Student: The target is cytosine permease from Roseateles sp.

Target sequence: MTGQLVADFFAGAFLANAVPHFVAGSMGRRFQTPFANPPGRGLSSPTVNVLWGFFNFVAGILLGWRVSAISLDSPVDAITFAAGMLALGLFLAHRFGAIYSPKEGATEASR

Starting minibinder: SPLKSLFILMYDIMPSEGGDDDDYEFDPSDYDSPEDLAGADLWDLFATLAPVSVFKALGDDDKAEAIAERHQRRMARRAAARRAAEEAQ

Predicted complex (target, then binder):
Amino acid sequence: MTGQLVADFFAGAFLANAVPHFVAGSMGRRFQTPFANPPGRGLSSPTVNVLWGFFNFVAGILLGWRVSAISLDSPVDAITFAAGMLALGLFLAHRFGAIYSPKEGATEASR
Amino acid sequence: SPLKSLFILMYDIMPSEGGDDDDYEFDPSDYDSPEDLAGADLWDLFATLAPVSVFKALGDDDKAEAIAERHQRRMARRAAARRAAEEAQ
Repeated sequence: MTGQLVADFFAGAFLANAVPHFVAGSMGRRFQTPFANPPGRGLSSPTVNVLWGFFNFVAGILLGWRVSAISLDSPVDAITFAAGMLALGLFLAHRFGAIYSPKEGATEASR
Repeated sequence: SPLKSLFILMYDIMPSEGGDDDDYEFDPSDYDSPEDLAGADLWDLFATLAPVSVFKALGDDDKAEAIAERHQRRMARRAAARRAAEEAQ
């Protein structure tokens, strides 16, 4: 039961992590990956981002399948899965909010 | 299986998976703060778990273990680089 909830949480988190990479890559844009140089700030190509997003998506689906096969009528499993998605999404928002939108309004005014 | 072969190919195409030398240019000063660096390390740990989980689910425990060991070596190299940078001052 406890191990199933951990799998639920990470399944949600992996799906959330897949989103920015797949979206950015499929729009032809570079985006940060954990394995670029410098790690976590460097940009990877659109193709690498699509592949990485897909990898995260598959990881989430594989863990989620384990949950679905165990208990489809468990609200705790569903809520835990949603919590994993939200937690990772907020982590990414905080991290990339700091990277892309620093508190330096004067910079935009000077061009 | 064809599915396992596909995921091995996809994982091996990504540029940072070429070997132990991937972090030669690691420089702590590339980060805005210790919190920024810690966030990058945490994201790296999480991102390592995705391929580990995939290859474990596909029955390739050797590939999954290799990925986890590469992550550990990568973190050790970054810690050493931070220490060396401090000693160079």

All structures and binding effects here are computed, not measured. What does the binder mutation Trp43→Glu do?

Tutor: Computed binding goes up. Trp43, on helix 2, hydrogen-bonds to target Asn17 and lies against Pro34, Phe91, Phe96 and their neighbours. Glutamate trades that for a salt bridge with target Arg95, so charge may suit this spot better than bulk. Glu43 is kept.

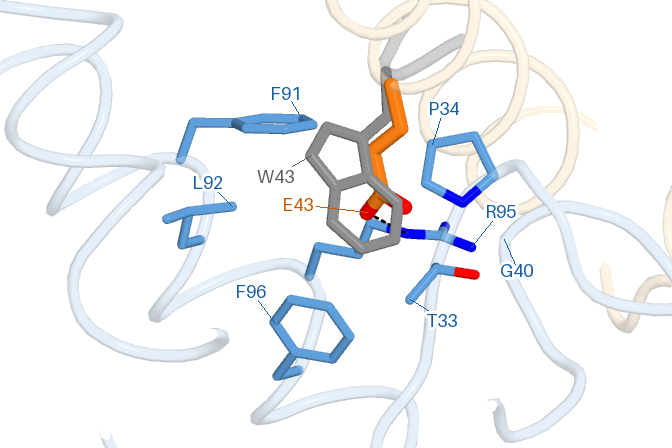
Trp43→Glu, with the old side chain gray, the new one orange, and target residues including Pro34, Phe91 and Arg95 blue. Throughout, dashed lines are the polar contacts of just the one model drawn; only those that persist from model to model count as bonds in the text.

Student: What about Glu17→Asp, on helix 1?

Tutor: Computed binding holds about level. The shorter side chain loses a hydrogen bond to target Ser45 and contact with Val48, apparently at little cost. Glu17 stays.

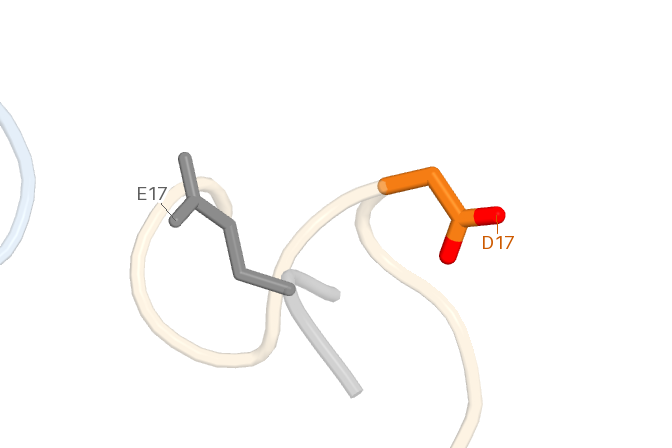
Glu17→Asp, with the old binder laid onto the new pose and no target residue near enough to draw.

Student: And Ala50→Val, on helix 2?

Tutor: Computed binding goes down sharply. Ala50 nestles against target Phe14, Trp52 and Asn56, and with valine the binder cannot be placed reliably. There is probably no room for a branched side chain.

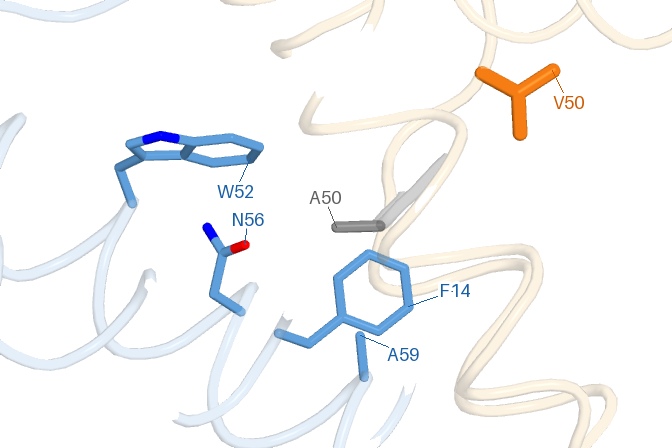
Ala50→Val overlaid on the earlier pose, with target Phe14, Trp52, Asn56 and Ala59.

Student: How does Glu43→Tyr fare?

Tutor: It sends computed binding far down. Tyrosine hydrogen-bonds to target His21 and regains much of tryptophan's packing, but gives up the Arg95 salt bridge. Both aromatics trail glutamate, suggesting a preference for the acid.

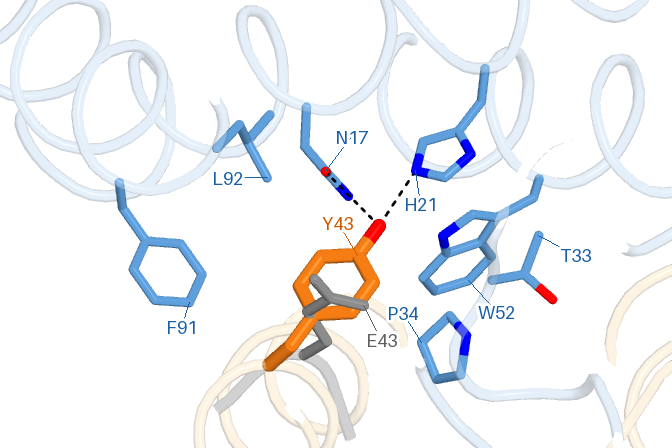
Glu43→Tyr among target Asn17, His21, Pro34 and Phe91.

Student: What if Ile13→Thr and Phe55→Met come together?

Tutor: Computed binding drops steeply, leaving no dependable pose. Beforehand, binder Ile13 touches target Leu51, and binder Phe55 meets the target's own Phe55. Weakening either hydrophobic contact could be responsible.

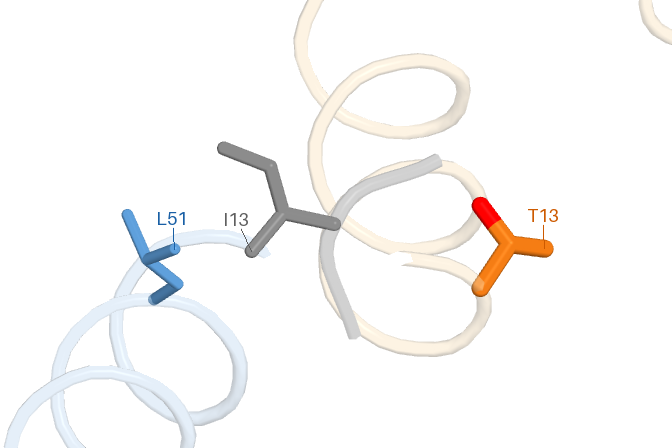
Ile13→Thr overlaid on the earlier pose, beside target Leu51.

Student: And Asp44→Thr?

Tutor: Computed binding goes down a long way, and the binder's placement becomes uncertain. Asp44, on helix 2, only grazes target Pro34, so the contacts don't explain this.

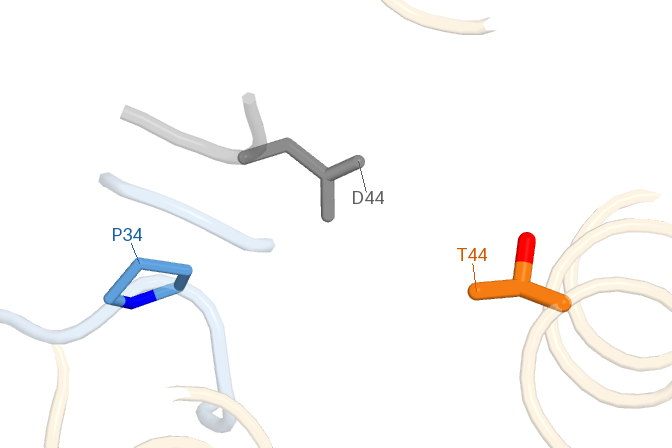
Asp44→Thr overlaid on the earlier pose, near target Pro34.

Student: What comes of Met10→Phe with Arg78→Leu?

Tutor: A large fall in computed binding, with no trustworthy pose. Met10 on helix 1 rests against target Leu51, Phe54 and Phe55, and Arg78 on helix 3 against target Pro39. A rigid ring may fit worse than flexible methionine, but the mutations can't be separated.

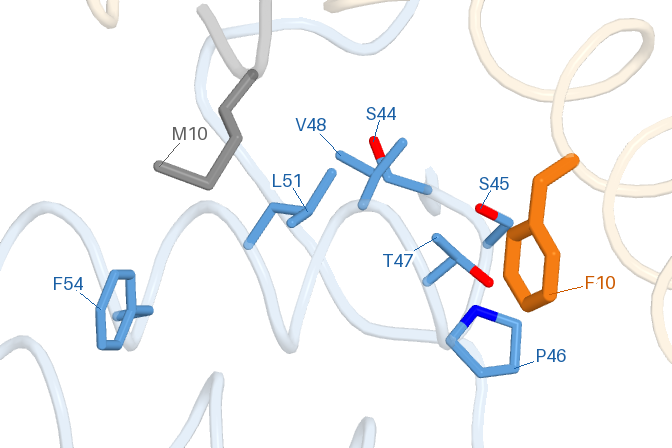
Met10→Phe overlaid on the earlier pose, with target residues including Val48, Leu51 and Phe54.

Student: How about Gly39→Tyr with Asp44→Glu?

Tutor: Computed binding goes up. Gly39, on helix 2, hardly reaches the target, whereas tyrosine covers its Gly40, Phe91, Leu92, Arg95 and Phe96. Binder position 44 still only brushes target Pro34. The new packing is the likelier cause, though this step doesn't isolate it. Both mutations join Glu43 in the best design so far.

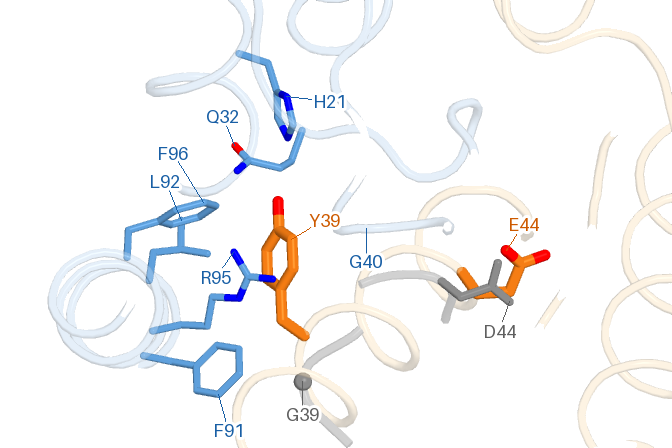
Gly39→Tyr and Asp44→Glu, with target residues including Phe91, Leu92, Arg95 and Phe96.

Student: And next door, Ala40→Glu?

Tutor: Computed binding goes down heavily, and no reliable pose emerges. Ala40 sits at the edge of target loop residues Pro39 and Gly40, where a long, charged side chain may not fit, though such faint contact settles little.

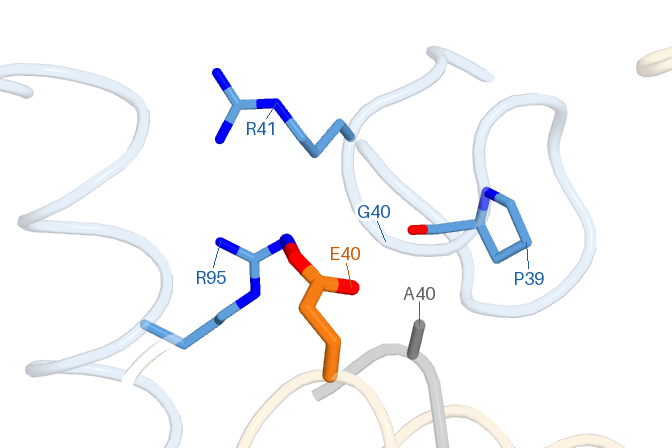
Ala40→Glu near target Pro39, Gly40, Arg41 and Arg95.

Student: What about Ala40→Ser together with Glu17→Asp?

Tutor: Again computed binding falls far, with the pose unresolved. Glu17 contacts target Ser45 and Val48, but shortening it made little difference earlier. That casts suspicion on serine beside the target's Pro39 loop, or on the combination.

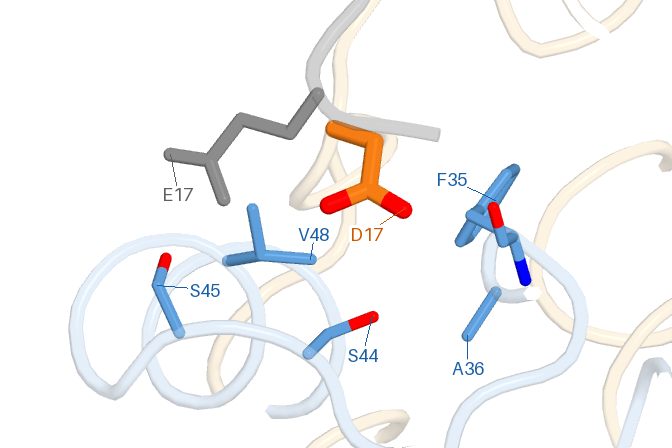
Glu17→Asp overlaid on the earlier pose, with target residues including Phe35, Ser45 and Val48.

Student: What do Ser53→Ile and Gln72→Arg do?

Tutor: They take computed binding up. Ser53, on helix 2, scarcely meets target Leu62, while isoleucine settles against Phe14, Ala59, Leu62 and Leu63. Binder position 72, on helix 3, makes no lasting contact either way, so covering that hydrophobic patch probably explains the gain. Both are carried forward.

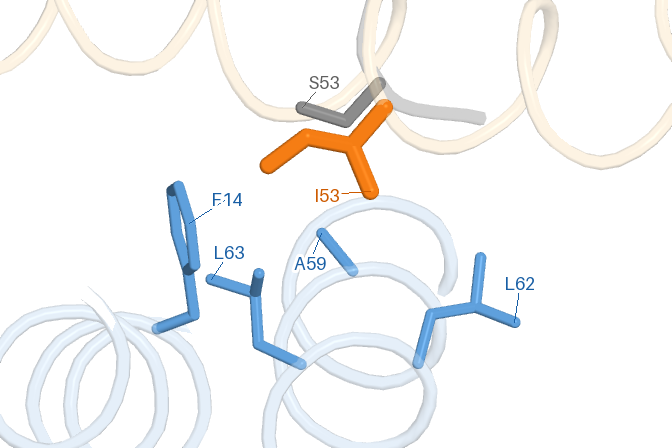
Ser53→Ile with target Phe14, Ala59, Leu62 and Leu63.

Student: And Leu42→Phe with Pro51→Phe, both on helix 2?

Tutor: Computed binding goes down sharply. Each position keeps its target partners: Phe91 for 42, Trp52 and Phe55 for 51. But helix 1 contacts rearrange, with binder Tyr11 losing target Phe55 and binder Ile13 losing target Leu51. The added bulk may displace that helix.

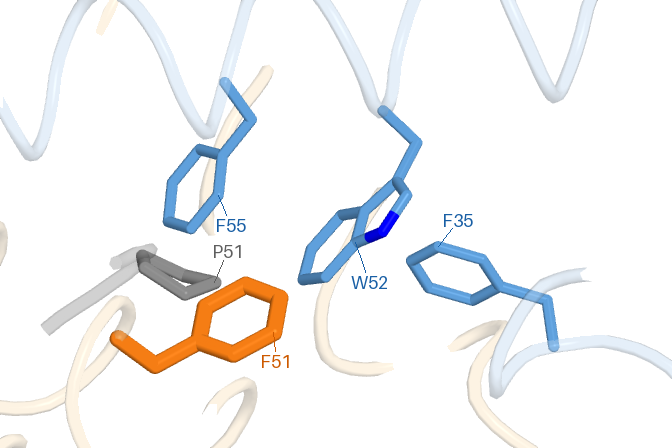
Pro51→Phe with target Phe35, Trp52 and Phe55.

Student: How does Phe7→Tyr with Ile53→Val turn out?

Tutor: Computed binding is far lower. Phe7, on helix 1, lies against target Phe54 and Phe55, but tyrosine merely skims the latter. Valine keeps target Leu62 and Leu63 while losing Phe14 and Ala59. Thinner packing at either site could account for it.

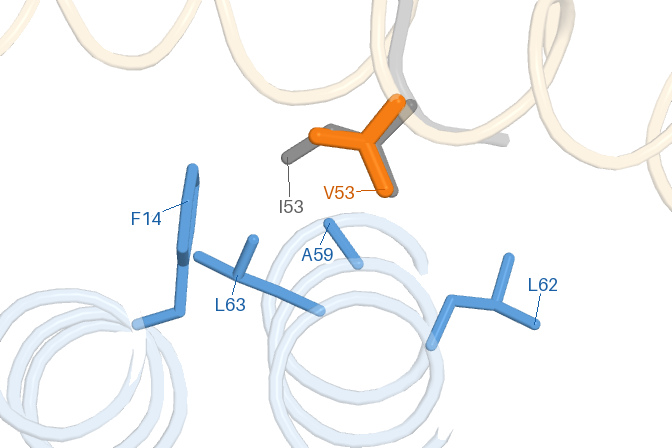
Ile53→Val with target Phe14, Ala59, Leu62 and Leu63.

Student: What about Pro51→Ala alone?

Tutor: Down goes computed binding, by a wide margin. Proline touches target Trp52 and Phe55, alanine only Phe55, and binder Met14 and Pro15 lose contacts too. Proline's ring may both fill the space and shape the helix.

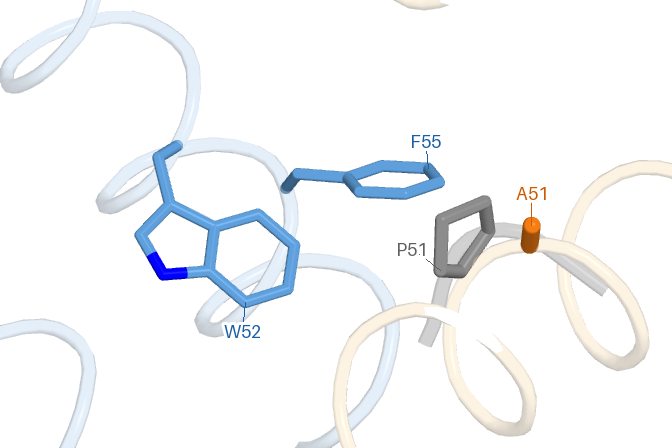
Pro51→Ala beside target Trp52 and Phe55.

Student: And Ala40→Ser paired with Pro51→Phe?

Tutor: Computed binding goes down steeply. Serine gains a hydrogen bond to the backbone of target Pro39, and phenylalanine adds target Phe35 to proline's partners. Yet binder Tyr11 and Ile13 lose their contacts again, so local gains seem not to repay a disturbed helix 1.

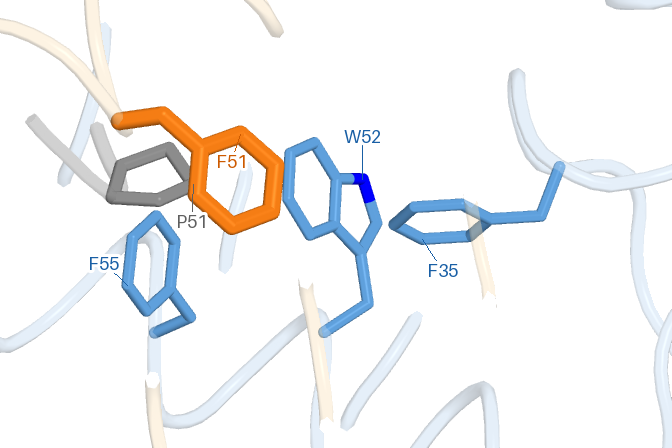
Pro51→Phe beside target Phe35, Trp52 and Phe55.

Student: What happens with Asp12→Glu and Glu17→Asp?

Tutor: Computed binding goes down, though less drastically. Position 12 has no stable target contact in either form. Asp17 still hydrogen-bonds to target Ser45 but loses its backbone and Val48, and binder Gly18 loses its backbone hydrogen bond to target Phe35. Glutamate's reach may matter more in this design than earlier, though Glu12 could contribute.

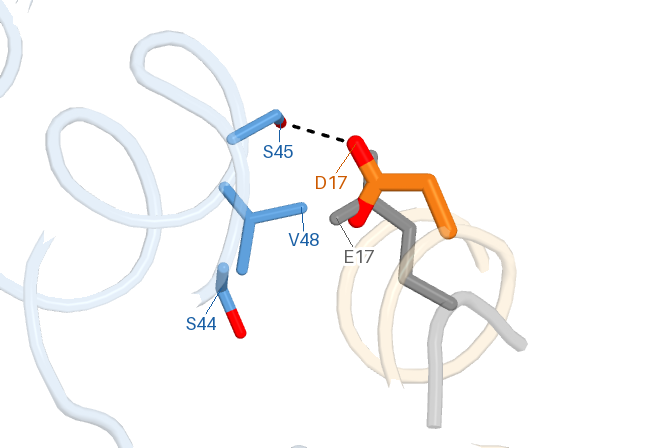
Glu17→Asp with target Ser44, Ser45 and Val48.

Student: Which design is best overall?

Tutor: The one carrying Gly39→Tyr, Trp43→Glu, Asp44→Glu, Ser53→Ile and Gln72→Arg. Its computed binding is far above the start's, and its interface is confidently predicted.

Final sequence: SPLKSLFILMYDIMPSEGGDDDDYEFDPSDYDSPEDLAYADLEELFATLAPVIVFKALGDDDKAEAIAERHRRRMARRAAARRAAEEAQ

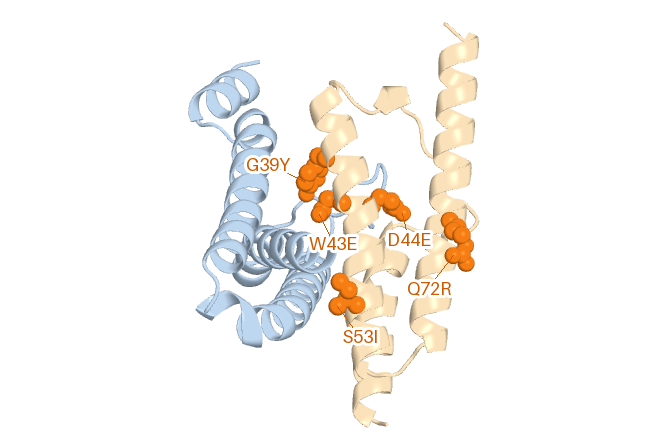
The whole final complex, target pale blue and binder pale orange, with side chains that differ from the start as orange spheres.

Student: So what does this target want from a binder?

Tutor: The predictions favor closely fitted hydrophobic packing from two helices. On helix 1, Phe7, Met10, Tyr11, Ile13 and Met14 cover the target around Leu51, Phe54 and Phe55. On helix 2, they favor aromatic Tyr39 by target Phe91 and Phe96, and aliphatic Ile53 by target Leu62 and Leu63. Between these, binder Phe46, small Ala50 and Pro51 gather around target Trp52.

Among polar residues, they favor binder Glu43, which in the final model hydrogen-bonds to target Asn17, His21 and Trp52 instead of pairing with Arg95. Binder Asp32 and Asp36 form salt bridges with target Arg41, Asp36 also with Arg95, and binder Glu17 reaches target Ser45.

The predictions argue against an aromatic at binder position 43, extra bulk at 50, threonine at 44, and replacing Ala40 or Pro51. Larger side chains appear to help where they reach uncovered hydrophobic surface, and to hurt where the fit is already close.